Nanobody design against a bacterial DUF503 domain-containing protein

The surface this nanobody covers on its target, a bacterial DUF503 domain-containing protein, is part helix and part strand. The helical part presents acidic side chains alongside a histidine, an arginine and a tryptophan, while the strand offers hydrophobic side chains and backbone groups available for hydrogen bonding.

Target sequence: MTTHRPPQLHVAVVRVELHIPHSRSLKEKRAALKPVVEGLRHRFALSVAEAGYQDTWQRALIGVAVVSGSHGHAAEIVDTVERWIWSRPDVEVSAFACQWSEWEPEE

Starting nanobody: QWQLVESGGGLVQAGGSLRLSCTASGFPVRDQRMGWYRQTAGNEREWVAFISYGGGTYYADSVKGRFTISRDNAKNTVYLQMNSLKPEDTAVYYCATGNGGYYPDESSYTYWGQGTPVTVSS

Computed backbone of the complex, before any changes:
Amino acid sequence: MTTHRPPQLHVAVVRVELHIPHSRSLKEKRAALKPVVEGLRHRFALSVAEAGYQDTWQRALIGVAVVSGSHGHAAEIVDTVERWIWSRPDVEVSAFACQWSEWEPEE
Amino acid sequence: QWQLVESGGGLVQAGGSLRLSCTASGFPVRDQRMGWYRQTAGNEREWVAFISYGGGTYYADSVKGRFTISRDNAKNTVYLQMNSLKPEDTAVYYCATGNGGYYPDESSYTYWGQGTPVTVSS
């Protein structure tokens, strides 16, 4: 019995916590974060939100959403995002988590 | 609950090979980044290898070219193929996963297996 599965959507929601070790104000934090957030939006065309720690000088929470027709392709994008953030000189990744969802219409 | 179980360790002569397995339960290995660490008696755990979400592989300088990390999603298992083994590779080997930051840092991992011992004799 060979089943032909309908195409699936694969969604990765990425939670990134950042430490901004040299920030001494909310203004300096914004300046350090802007290239990260704008890079994720423009370089990778991803949905990005700053989602927490808005009043904290040295911490940020960024959410990223990735959608693809394959888990492997979404995982490659998540990998590329993770490596790219690691390379940013003004931030340090303190936590990186990924939750996966699949939407598969039944039948 | 998430669990990791290592296997495949043992006694091997220098120059030999072993393949370690890390079987996960409670989560698909394809959804996680995974690492291998090793520890000799009385010392800190040393990072060995890492496989990222998309299958990118990274190695400590001491094992590059000799060890290969891989993932088999169907068996929900991560492997460490260890070739050209040296007595200095003698250790207890652990697999790990977690949601921390930078992959060589031990603090990046919250779930660890019990370890599998490897002894390389000269």

Numbering runs sequentially along each chain and follows no antibody scheme. All structures are predicted, and every verdict on binding is computed from them, not measured.

At the start, the binder's CDR1 loop forms salt bridges from R30 to target E102 and from R33 to target E82, while its D31 meets target H71 and W100. CDR2 hydrogen-bonds to target D79 and rests its Y53 against target V78, F96 and C98. CDR3 pairs with the backbone of target S94 and F96 and lays its Y103 on target W86. Each mutant is built on the working design, the best so far, and compared with it.

Mutant 1. D31I, in CDR1, is predicted to destabilize the complex greatly. The aspartate hydrogen-bonds to target H71, and it both leans on target W100 and makes a backbone hydrogen bond to it. With isoleucine, the binder cannot be placed reliably. A nonpolar side chain cannot replace the bond to the histidine, which may explain the loss.

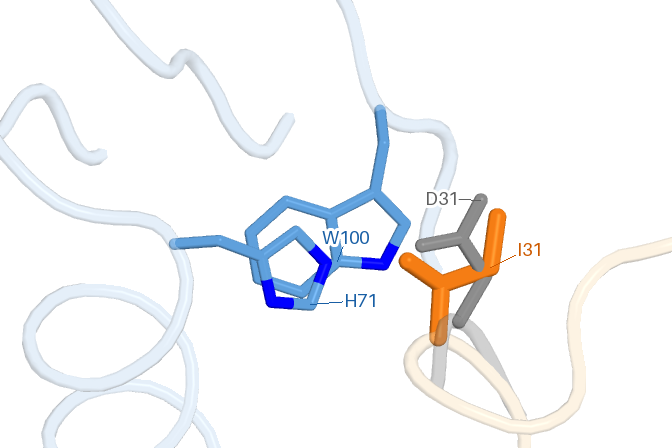
D31I overlaid on the earlier design's pose, with the old side chain in gray, the new one in orange, and target H71 and W100 in blue. In every panel, a dashed line is a polar contact in that particular model; the discussion ignores those that don't recur across predictions.

Mutant 2. D31L is a predicted loss. Again no dependable binding geometry emerges. Leucine branches farther from the backbone than isoleucine, so their shared lack of a polar group seems a likelier cause than one particular shape.

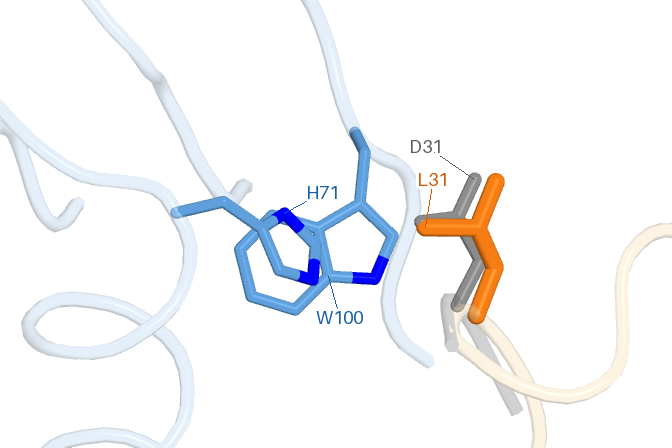
D31L with target H71 and W100.

Mutant 3. With S52G, in CDR2, the modelled interaction gets stronger. Serine's hydrogen bond to target D79 goes, and glycine only grazes that residue. However, binder G54 gains a backbone-to-backbone bond with target A75, binder G55 bonds through its backbone to target D79, and binder F50 settles against target W86. Removing the side chain may let the loop fit the helix more closely. S52G joins the working design.

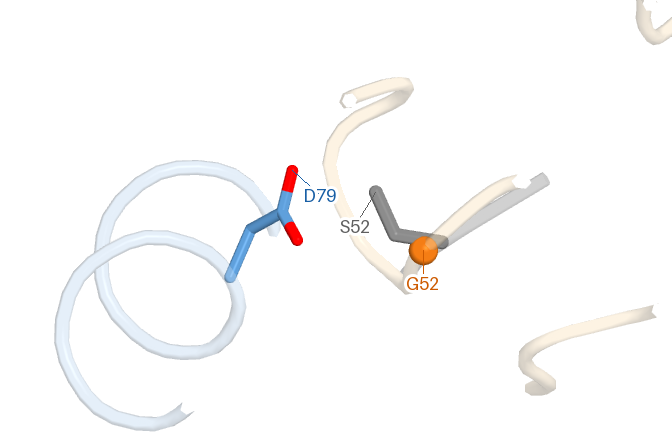
S52G with target D79.

Mutant 4. G56S, also in CDR2, is expected to help. The position keeps its backbone hydrogen bond to target D79, and the new hydroxyl adds another, a natural match for a carboxylate. Binder Y53 also gains packing against target D79 and E82. These additions apparently outweigh the lost contacts of binder Y58 with target W86 and binder G101 with target S94. The change is kept.

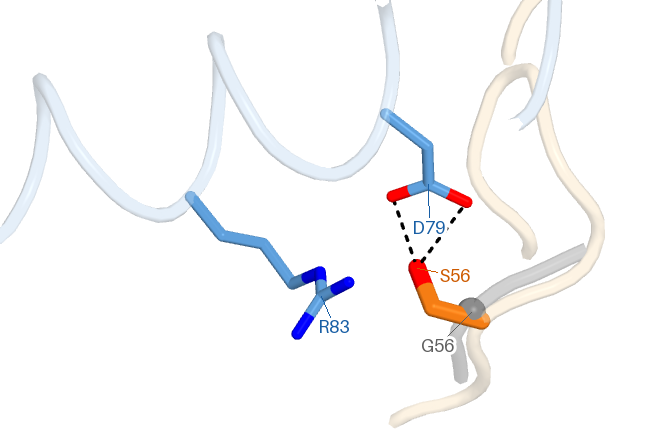
G56S with target D79 and R83.

Mutant 5. R33W, in CDR1, brings a large predicted loss. Arginine lies against target E82 and pairs with its charge, whereas the tryptophan mutant has no trustworthy placement. A rigid, neutral ring probably cannot stand in for that salt bridge.

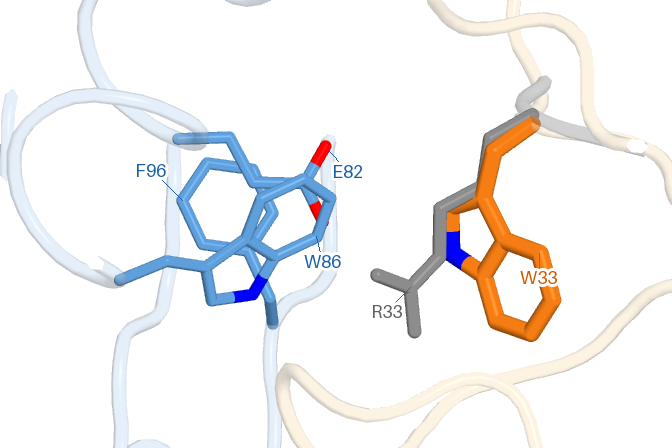
R33W overlaid on the earlier design's pose, with target E82, W86 and F96.

Mutant 6. G52K is expected to hurt badly. Where glycine hardly meets the target, lysine contacts target D79 and forms a salt bridge with target E82. Yet despite some new contacts nearby, two that arrived with S52G disappear: binder F50 with target W86, and binder G54 with target A75. Since glycine outperforms both serine and lysine, space seems to matter more here than an extra polar interaction.

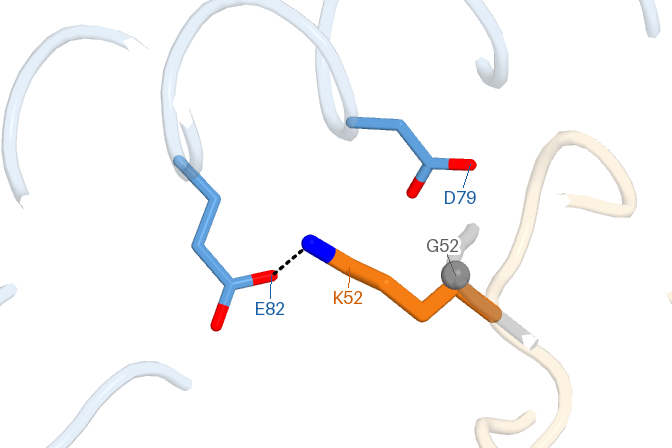
G52K with target D79 and E82.

Mutant 7. S56H leaves the modelled interaction about the same. Histidine retains the backbone bond to target D79 but trades the side-chain bond for packing against target R83. The exchange appears roughly even, and serine stays.

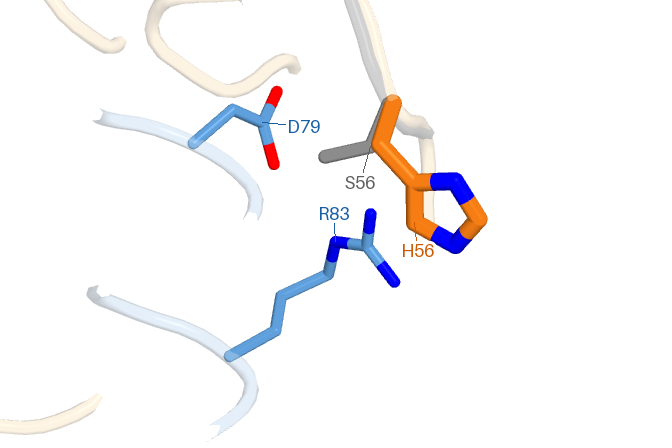
S56H with target D79 and R83.

Mutant 8. D31L, now on a design carrying S52G and G56S, makes the modelled interaction much weaker. Aspartate still engages target H71 and W100 in the working design, and leucine again leaves the binding geometry uncertain. The improved CDR2 does not seem to compensate.

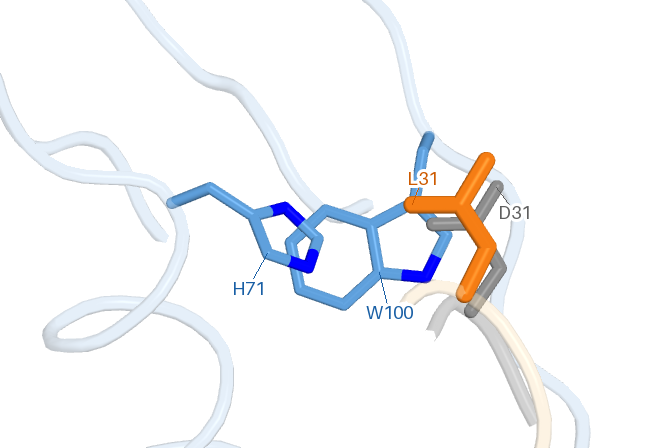
D31L beside target H71 and W100.

Mutant 9. R30L, in CDR1, is predicted to destabilize the complex sharply. Leucine preserves the packing against target H71 but cannot form the salt bridge with target E102, which suggests that the charge matters. Contacts also shift in CDR2, where binder F50 and Y53 lose packing, so the cost may extend beyond one ion pair.

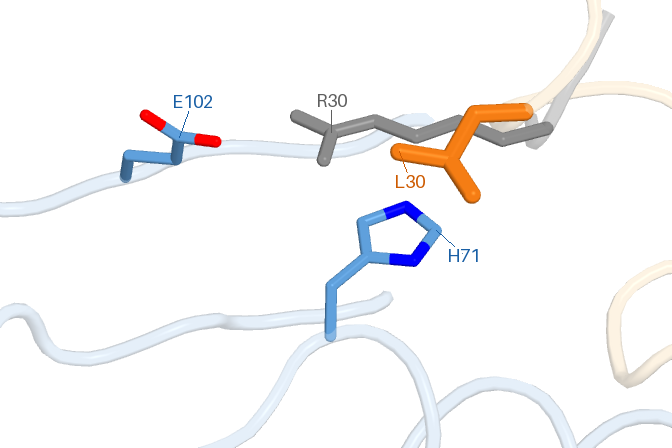
R30L with target H71 and E102.

Mutant 10. For G101E, in CDR3, the predicted loss is large. Glycine lightly brushes target E82, W86, V93, S94 and A95, and no reliable complex is obtained with glutamate. Crowding is a plausible cause, as is repulsion from target E82.

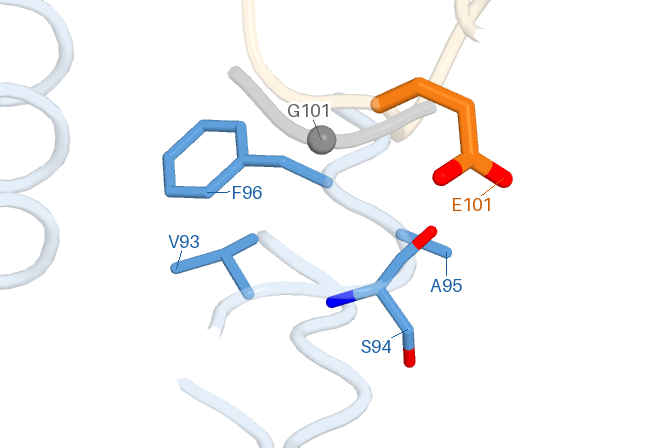
G101E overlaid on the earlier design's pose, with target V93, S94, A95 and F96.

Mutant 11. G98W, in CDR3, is expected to hurt. Glycine just reaches target F96, while tryptophan finds no consistent partner. Elsewhere, binder R33 and Y102 gain contacts as binder F50 and Y53 lose some. The added bulk may disturb the interface without contributing to it.

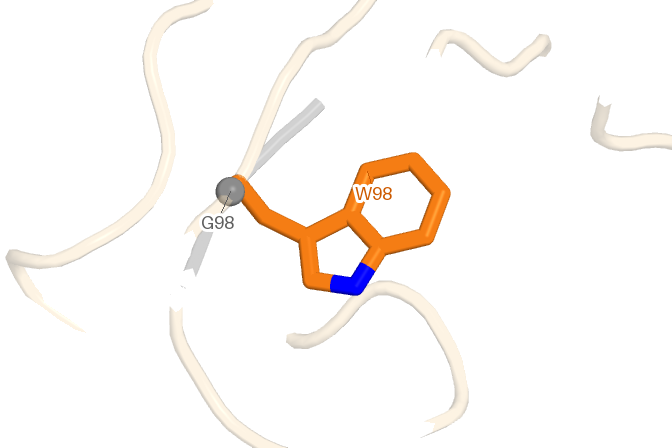
G98W, with no target residue near enough to be drawn.

Mutant 12. With Y53R, in CDR2, the modelled interaction gets far weaker. Like tyrosine, arginine lies against target V78, F96 and C98, and it adds a salt bridge to target E82. However, hydrogen bonds vanish between binder D31 and target W100, binder G54 and target A75, and the binder S56 side chain and target D79. This hydrophobic patch probably suits an aromatic ring better than a flexible, charged chain.

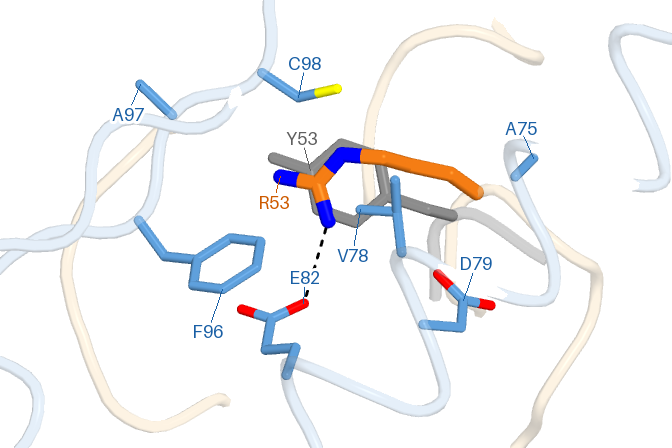
Y53R with target A75, V78, D79, E82, F96, A97 and C98.

Mutant 13. G100L, in CDR3, is predicted to destabilize the complex severely. Glycine pairs backbone to backbone with target F96, and the leucine mutant cannot be positioned with confidence. The pairing may depend on a close approach or a backbone shape that glycine allows.

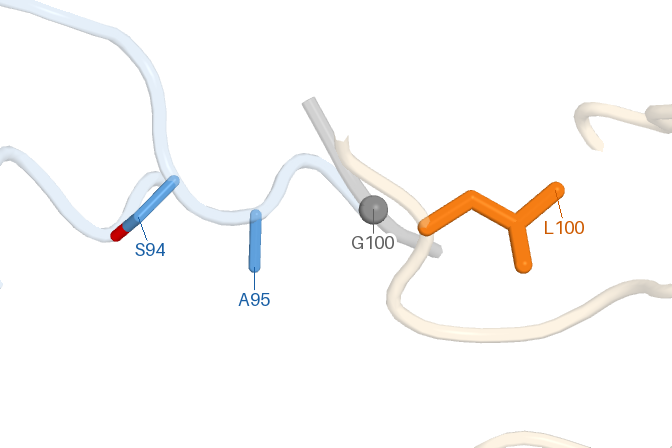
G100L with target S94 and A95.

Mutant 14. Y102F, in CDR3, is predicted to be roughly neutral. Either ring rests on target W86, so the hydroxyl appears dispensable. Several other contacts shift without clear net effect, and the working design keeps tyrosine.

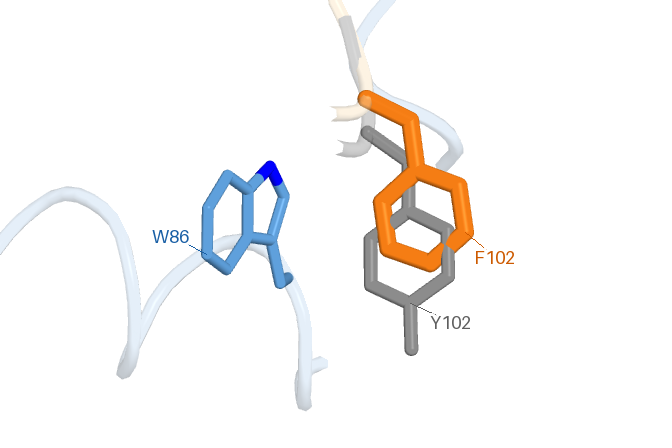
Y102F with target W86.

Mutant 15. R33Y is expected to hurt greatly. It removes the arginine that pairs with target E82, and no convincing bound arrangement remains. Both aromatic replacements now point to a need for arginine's charge or flexible reach.

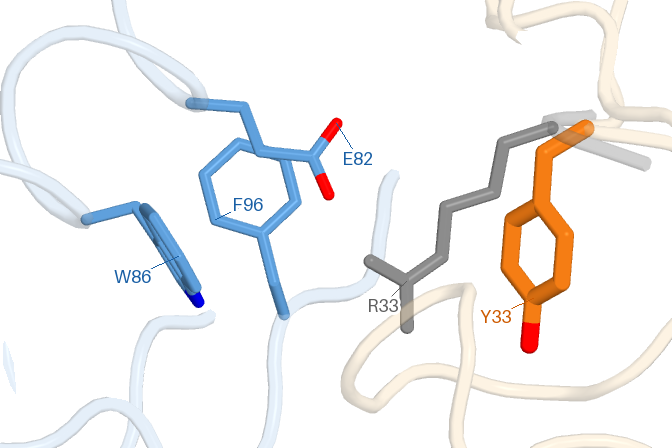
R33Y with target E82, W86 and F96.

Mutant 16. Y58E, in CDR2, is predicted to stabilize the complex. Tyrosine simply leans on target R83, while glutamate keeps that contact and adds a salt bridge. New hydrogen bonds also link binder S56 to target R83, binder R33 to the backbone of target F96, and the backbone of binder G101 to target W86. Complementary charge is the likely reason for the gain, and the change is kept.

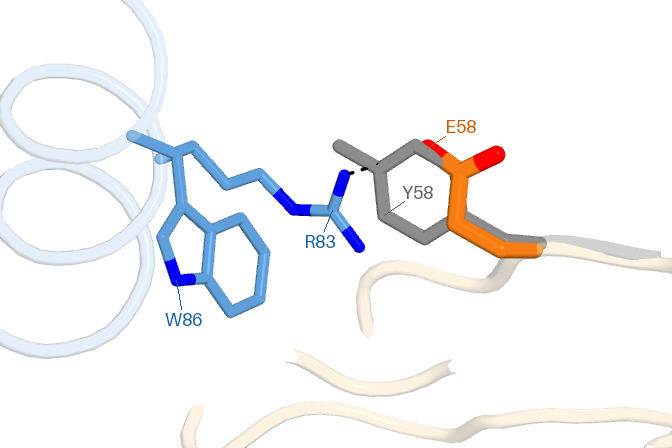
Y58E with target R83 and W86.

The best design overall carries S52G, G56S and Y58E, all in CDR2. Its interface is confidently modelled, and its predicted gain over the start is large.

Final sequence: QWQLVESGGGLVQAGGSLRLSCTASGFPVRDQRMGWYRQTAGNEREWVAFIGYGGSTEYADSVKGRFTISRDNAKNTVYLQMNSLKPEDTAVYYCATGNGGYYPDESSYTYWGQGTPVTVSS

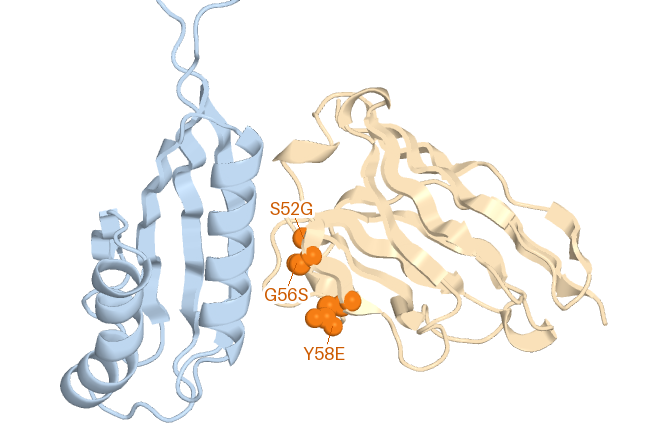
The whole final complex, with the target in pale blue, the binder in pale orange and the side chains that differ from the start as orange spheres.

The predictions favor a binder that answers this target's charges: arginine at 30 for target E102, arginine at 33 for target E82, and glutamate at 58 for target R83. They also favor aspartate at 31 beside target H71 and W100, tyrosine at 53 on the hydrophobic patch, and aromatic rings around target W86, with tyrosine or phenylalanine serving at 102. Near target D79, they prefer glycine at binder position 52 and serine at 56, where histidine does about as well.

The changes they disfavor are nonpolar or aromatic replacements for the charged CDR1 residues, and bulky side chains at binder glycines 52, 98, 100 and 101. Even a new salt bridge comes with a predicted loss at binder positions 52 and 53, where the surrounding fit appears to suffer.